The target is a DNA-binding MarR family transcriptional regulator from Actinomycetes.

Target sequence: MVPETVEPGTVVARLARVTERALARVELTLPQYRMLSVLTSANPSTASRVAWMLSVKPATVTAVMDGLVAGGYVRREPDPNDRRKIAHVVTDTGRELLDAANAQIRGHLTGLAAFLDEEQAEQAMAALSLWHQALVNARKAEWAAREGAQRGECR

Starting binder: GSDEEEEEFEEWLEDPEYREEFEALVELVEAKAGDPDDPDDFIEAADQLQIEDQFLDAYLKEREAA

Modelled complex:
């Protein structure tokens, strides 16, 4: 009997460690990476908007953001649309760091895939897109169920 | 099931700053959606902005309460 099963959760955890090691090459933690990524995909943002976007408690946003500001990757300035608010802006250095982080993660993943044959490597990389699509589809299904009045029975 | 998590974001919506930013985020997602009245397009737009679950849960509840 060929052992063929491994718990999917242990594989996911191992890949998370690969991601963390890739980020460590550019001295970035996973929470810092998530925050930088969100800030560059949206316009300058307040801490409360980031808390909404990442589903992270305000205190955690502040702690991670303080580190990014201290590192010179994010700066704080008055919000151009409401000067009473503090906007967080990714600096040029912060964008360069995010680009380097993305390159490190991709490099580590493709480096692992090189231990597979070409067809297997393509399948492994494509699987990431499938899991991303599954996550999106799960959100759509949950939304549809809630609009249907959260019935325990299908109708 | 998820009642405690739903009450957590309701506490956020009681803070005027968080409610204001929630509403601003809704507008951002609607502007990115192909058809903002289509829930699938709204969810896809939120995903492209890397917005996670608590915002979407809050939006759904606010929309249904109307």
């Amino acid at each position: 009997m060929v052992p063929e099963t491994v718990e999917p959760g242990t594989v996911v955890a191992r890949l998370a460690r690969v991601t963390e090691r890739a980020l460590a090459r550019v001295e970035l933690t996973l929470p810092q990476y998530r925050m930088l990524s969100v800030l560059t995909s949206a316009n300058p943002s307040t801490a409360s908007r980031v808390a909404w976007m990442l589903s992270v408690k305000p205190a955690t946003v502040t702690a991670v953001m303080d580190g990014l500001v201290a590192g010179g990757y994010v700066r704080r300035e008055p919000d151009p649309n409401d000067r009473r608010k503090i906007a967080h802006v990714v600096t040029d250095t912060g964008r360069e760091l995010l680009d380097a982080a993305n390159a490190q993660i991709r490099g580590h993943l493709t480096g692992l895939a090189a231990f597979l044959d070409e067809e297997q490597a393509e399948q492994a990389m494509a699987a990431l897109s499938l899991w991303h699509q599954a996550l999106v589809n799960a959100r759509k299904a949950e939304w549809a169920a809630r609009e249907g009045a959260q019935r325990g029975e299908c109708r | 099931g998820s009642d405690e998590e739903e009450e957590e974001f309701e506490e956020w919506l009681e803070d005027p700053e968080y409610r204001e930013e929630f509403e601003a985020l809704v507008e951002l997602v609607e502007a990115k959606a192909g058809d903002p009245d289509d829930p699938d397009d709204f969810i896809e737009a939120a995903d492209q902005l890397q917005i996670e679950d608590q915002f979407l849960d809050a939006y759904l509840k606010e929309r249904e309460a109307a």

All structures and binding effects here are computed by a model, not measured.

Step 1. What do E21N and A24L do? In helix 2, binder Glu21 forms salt bridges with target Arg49 and Lys85, while Ala24 grazes Arg49.

Result: The model finds binding far less likely. Asn21 hydrogen-bonds to target Ser48 and Arg49 but loses both salt bridges, and Leu24 adds little contact. The missing charge may be responsible, though neither substitution is tested alone.

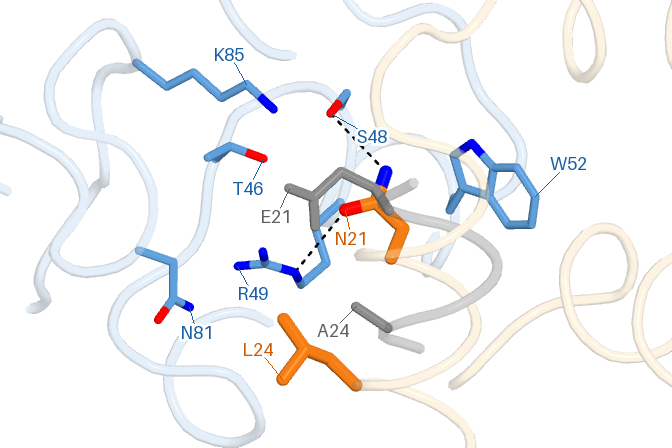
E21N and A24L near target Arg49 and Lys85, with old side chains gray, new ones orange and target residues blue. Here and below, any dashes link polar atoms that lie close in one sampled model; the text goes by what most predictions agree on, which may be fewer bonds.

Step 2. How do F55M and L60A fare? In helix 4, binder Phe55 brushes target Trp52, and Leu60 rests against target Trp143, Arg146 and Glu147.

Result: This variant is less likely to bind, by the model. Met55 packs against Trp52, but Ala60 reaches only Arg146, so the smaller side chain may give up useful contact.

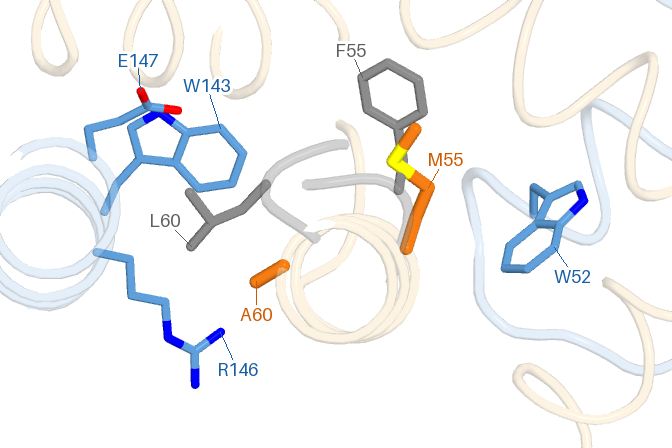
F55M and L60A with target Trp52, Trp143, Arg146 and Glu147.

Step 3. What about Q54L with L60Q? Binder Gln54 lies against target Ser55 and hydrogen-bonds to it through the backbone. Leu60 sits by target Trp143, Arg146 and Glu147.

Result: The predicted likelihood of binding rises, and this becomes the parent sequence. Leu54 keeps the Ser55 contacts and adds packing on target Trp52. Gln60 hydrogen-bonds to the Trp143 backbone while still lying against Trp143 and Arg146. Either the nonpolar contact or the hydrogen bond could account for the gain.

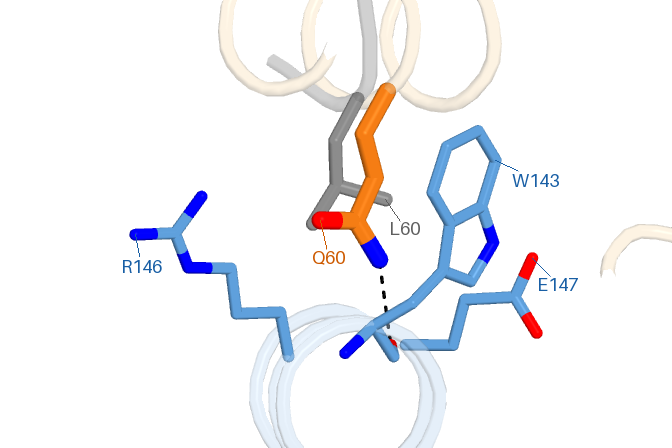
L60Q beside target Trp143, Arg146 and Glu147.

Step 4. What happens with E21Y and F22V? Binder Glu21 hydrogen-bonds to target Thr46 and pairs with Arg49 and Lys85. Phe22 leans on target Trp52.

Result: Binding becomes far less likely in the model, which gives no reliable pose. Removing a charge and an aromatic ring together could weaken two neighboring patches.

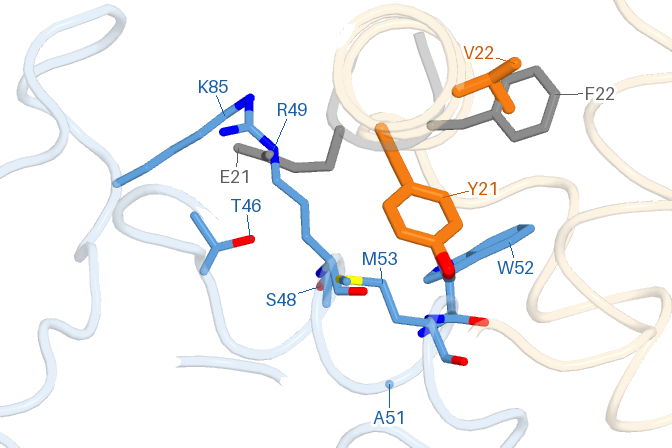
E21Y and F22V near target Arg49, Trp52 and Lys85.

Step 5. Where do E52M and Q60E lead? Binder Glu52, in a loop, forms a salt bridge with target Arg34. Gln60 hydrogen-bonds to the backbone of target Trp143.

Result: By the model, the pair is much less likely to bind. Met52 keeps a backbone hydrogen bond to target Met53 but loses the salt bridge. Glu60 pairs with target Arg139 and Arg146 but leaves Trp143. The new salt bridges apparently cannot offset these losses.

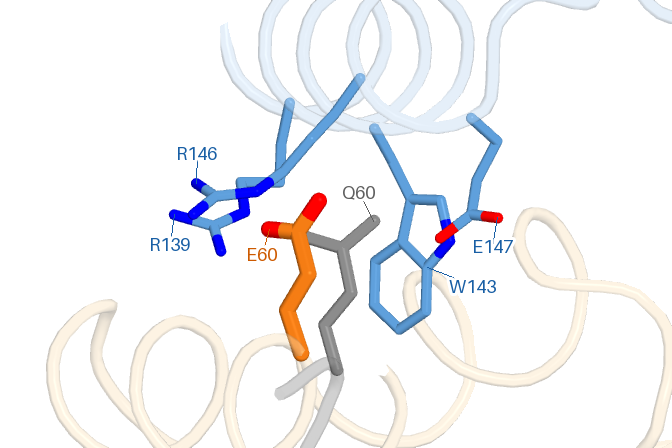
Q60E among target Arg139, Trp143 and Arg146.

Step 6. How does the binder respond to E17D and F55M? Its Glu17, in helix 2, hydrogen-bonds to target Ser48, and Phe55 skims target Trp52.

Result: The modelled chance of binding falls sharply, with no dependable pose. The shorter aspartate may miss Ser48, but Met55 appears in both this setback and step 2, so it may contribute.

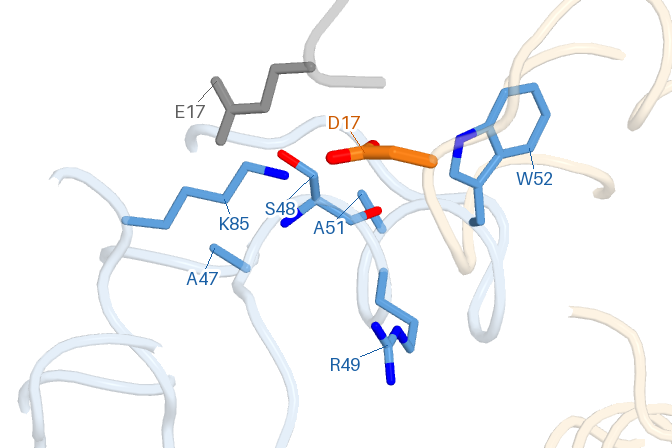
E17D, overlaid on the parent's pose, near target Ser48.

Step 7. What does Y18V do alone? Binder Tyr18 packs against target Ser48 and Pro58 and makes a backbone hydrogen bond with target Trp52.

Result: The model rates it less likely to bind. Val18 keeps the hydrogen bond and touches Trp52 but loses Ser48 and Pro58, suggesting that valine is too short.

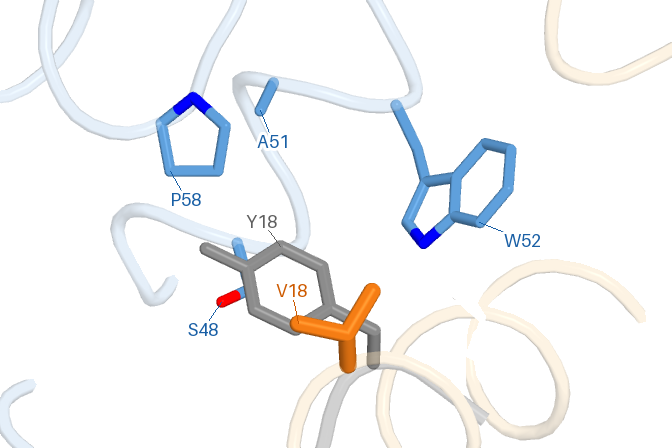
Y18V with target Ser48, Trp52 and Pro58.

Step 8. What comes of F22W and F42Y? Binder Phe22 contacts target Trp52, and Phe42, in helix 3, contacts target Trp143.

Result: Predicted binding is less likely. Trp22 still meets Trp52, but Tyr42 only grazes Trp143. Binder Leu56 also loses Trp143, and Asp57 loses its salt bridge to target Arg139. The larger side chains may disturb the fit.

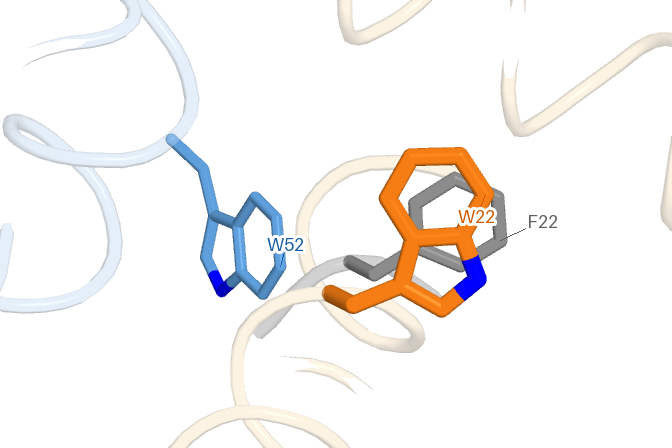
F22W beside target Trp52.

Step 9. What is the effect of Q50I and E64D? Binder Gln50, in a loop, hydrogen-bonds to target Ser37 and touches Val38. Glu64, in helix 4, rests on target Gln150.

Result: The model cannot place this variant confidently and finds it far less likely to bind. Isoleucine cannot form side-chain hydrogen bonds, a plausible cause, though shortening residue 64 may also matter.

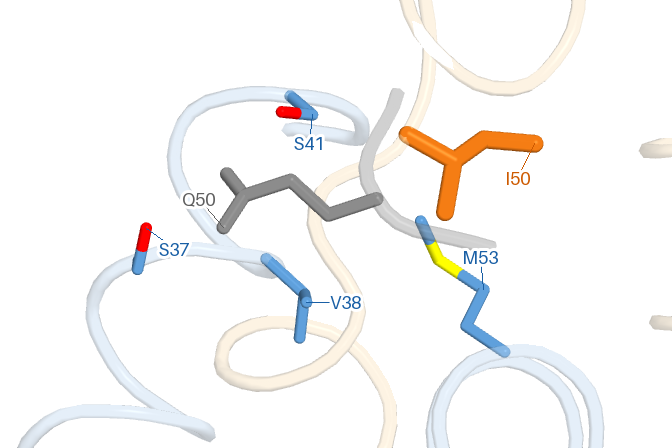
Q50I, overlaid on the parent's pose, near target Ser37 and Val38.

Step 10. How about L25G and R63E? Binder Leu25, in helix 2, nestles against target Arg49, Trp52 and Met53. Arg63 lightly touches target Glu147.

Result: The computed likelihood of binding drops steeply, and the pose is uncertain. Glycine removes a packing side chain and tends to destabilize helices, while Glu63 could repel Glu147.

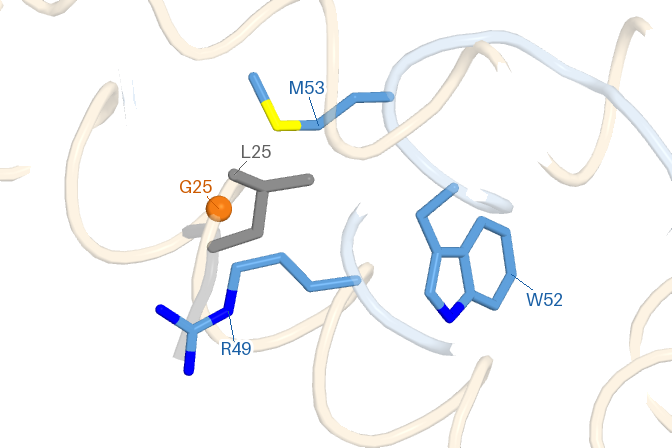
L25G, overlaid on the parent's pose, by target Arg49, Trp52 and Met53.

Step 11. What does E52D change? Binder Glu52 pairs with target Arg34, shares a backbone hydrogen bond with target Met53 and packs against target Leu54.

Result: Binding is about as likely as before, by the model, and the parent sequence stays. Asp52 keeps all three contacts. Alongside step 5, this suggests that charge matters more here than length.

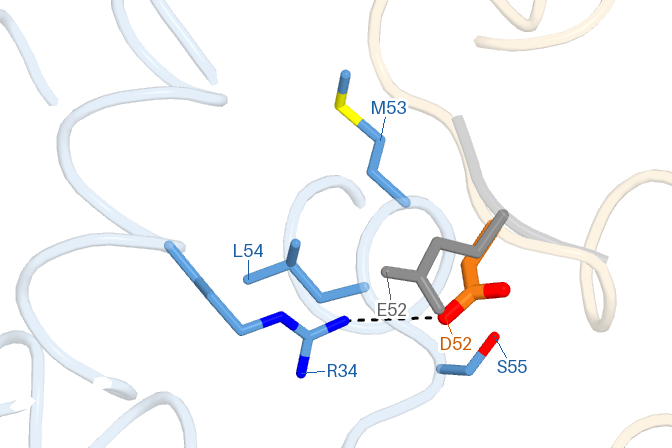
E52D with target Arg34, Met53 and Leu54.

Step 12. What follows from E44Q and K61Y? Binder Glu44, in helix 3, forms a salt bridge with target Lys140. Lys61 has no lasting target contact.

Result: The prediction hardly moves, and neither substitution is kept. Gln44 hydrogen-bonds to Lys140, and Tyr61 just brushes target Arg146. A neutral polar partner may be enough for this lysine.

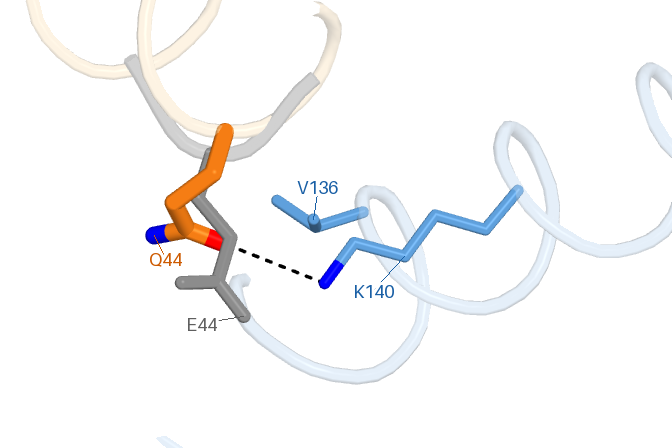
E44Q near target Val136 and Lys140.

Step 13. How do F55I and Q60R play out? Binder Phe55 grazes target Trp52, while Gln60 lies against target Trp143 and Arg146.

Result: This pair is far less likely to bind, the model says. Ile55 packs on Trp52. Arg60 gains a salt bridge with target Glu142 but loses the Trp143 backbone hydrogen bond and puts positive charge beside Arg146. Binder Asp57 also loses its pairing with target Arg139. Repulsion may contribute, as may Ile55.

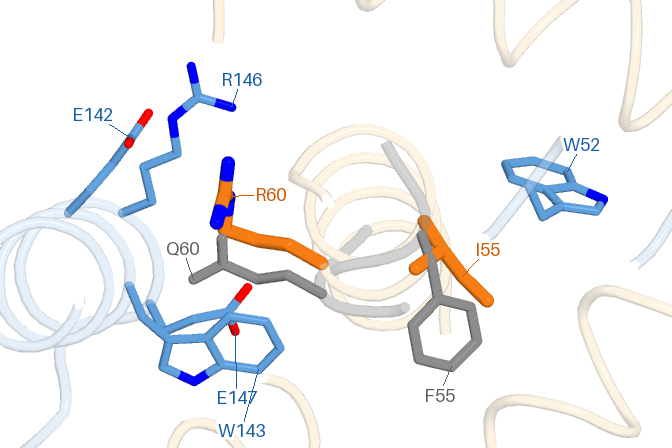
F55I and Q60R with target Trp52, Glu142, Trp143 and Arg146.

Step 14. What do L28I and P39Q bring? Binder Leu28, in helix 2, skims target Ala42, and Pro39, in helix 3, rests on target Trp143.

Result: The model sees much the same chance of binding, so the parent sequence stands. Ile28 meets target Arg49, and Gln39 hydrogen-bonds to Trp143 and Glu147, while binder Leu56 loses Trp143. Gains and losses may cancel.

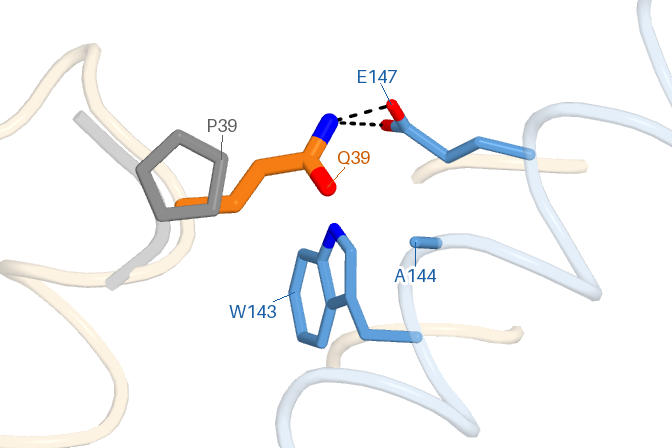
P39Q beside target Trp143 and Glu147.

Step 15. What happens with L25F and D57E? Binder Leu25 sits against target Arg49, Trp52 and Met53. Asp57, in helix 4, pairs with target Arg139 and Arg146, close to Glu142.

Result: Binding is predicted to be much less likely, and no trustworthy pose emerges. Phenylalanine may crowd its site, or the longer acid may misplace its charge.

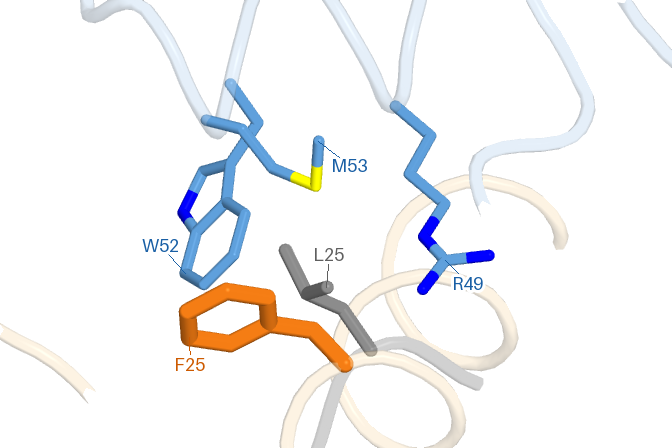
L25F near target Arg49, Trp52 and Met53.

Step 16. How do F42Y and L49M fare? In helix 3, binder Phe42 touches target Trp143, and Leu49 touches target Ser41.

Result: The model makes binding far less likely and settles on no clear pose. Tyr42 also features in the step 8 setback, so its hydroxyl may fit poorly, but it is never tested alone.

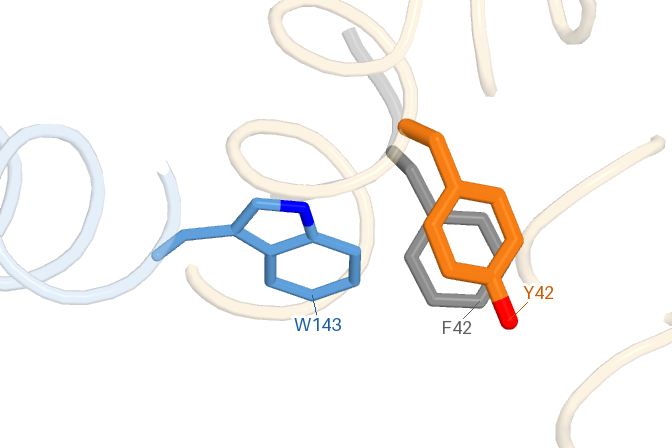
F42Y, overlaid on the parent's pose, beside target Trp143.

Step 17. What about Y18L? Binder Tyr18 lies against target Ser48 and Pro58, with a backbone hydrogen bond to target Trp52.

Result: Binding is more likely, by the model, and this becomes the parent sequence. Leu18 keeps all these contacts, and binder Gln60 gains a hydrogen bond to target Arg146. Leucine seems to have the reach that valine lacks, though the local contacts do not explain its advantage over tyrosine.

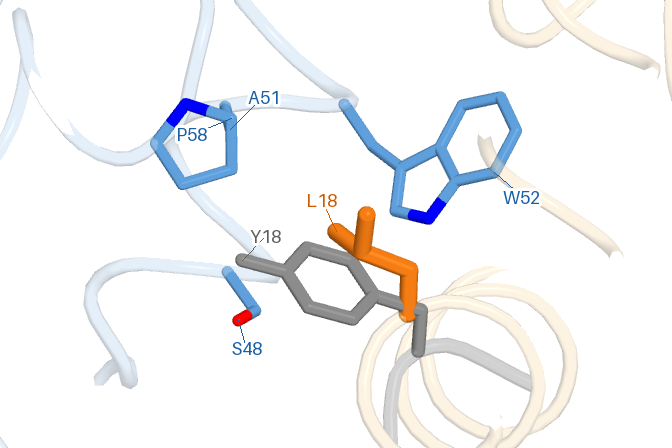
Y18L with target Ser48, Trp52 and Pro58.

Step 18. What does A58L do? Binder Ala58, in helix 4, packs against target Trp52.

Result: The variant is far less likely to bind in the model, and its pose is unreliable. There is probably room for only a small side chain here.

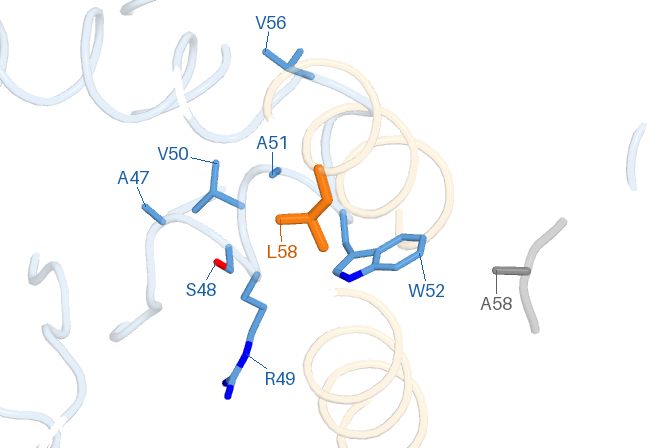
A58L, overlaid on the parent's pose, near target Trp52.

The best design carries Y18L, Q54L and L60Q. By the model, it is far more likely to bind than the starting binder, and its interface is predicted with confidence.

Final sequence: GSDEEEEEFEEWLEDPELREEFEALVELVEAKAGDPDDPDDFIEAADQLQIEDLFLDAYQKEREAA

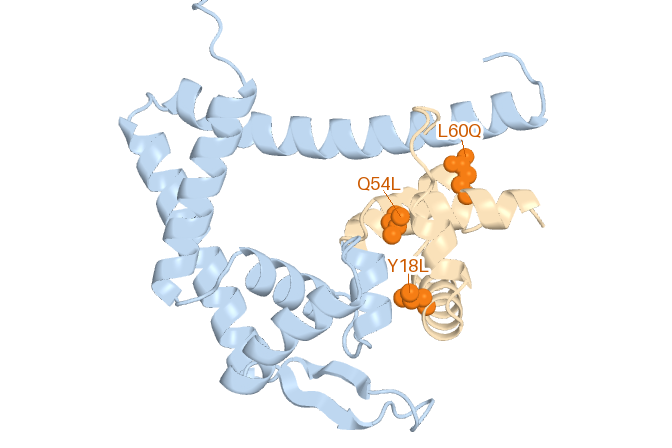
The final complex, with the target pale blue, the binder pale orange and changed side chains as orange spheres.

The predictions favor a close-fitting nonpolar surface around target Trp52, formed by binder Phe9, Trp12, Leu13, Phe22, Leu54, Phe55 and Ala58, with Leu18 and Leu25 alongside. Target Trp143 anchors a second patch, met by binder Pro39, Ile43, Tyr59 and the neutral, polar Gln60.

Around these patches, the favored binder has acids at 21, 52 and 57 facing target arginines, and hydrogen-bonding side chains at 17 and 50 facing target serines. Binder positions 28, 39, 44 and 61 appear more tolerant.

Single substitutions give the clearest predicted warnings: avoid valine at binder position 18 and bulk at 58. Paired substitutions argue, less firmly, against removing the charge at 21 or 52, resizing Leu25, putting tyrosine at 42 or placing either charge at 60.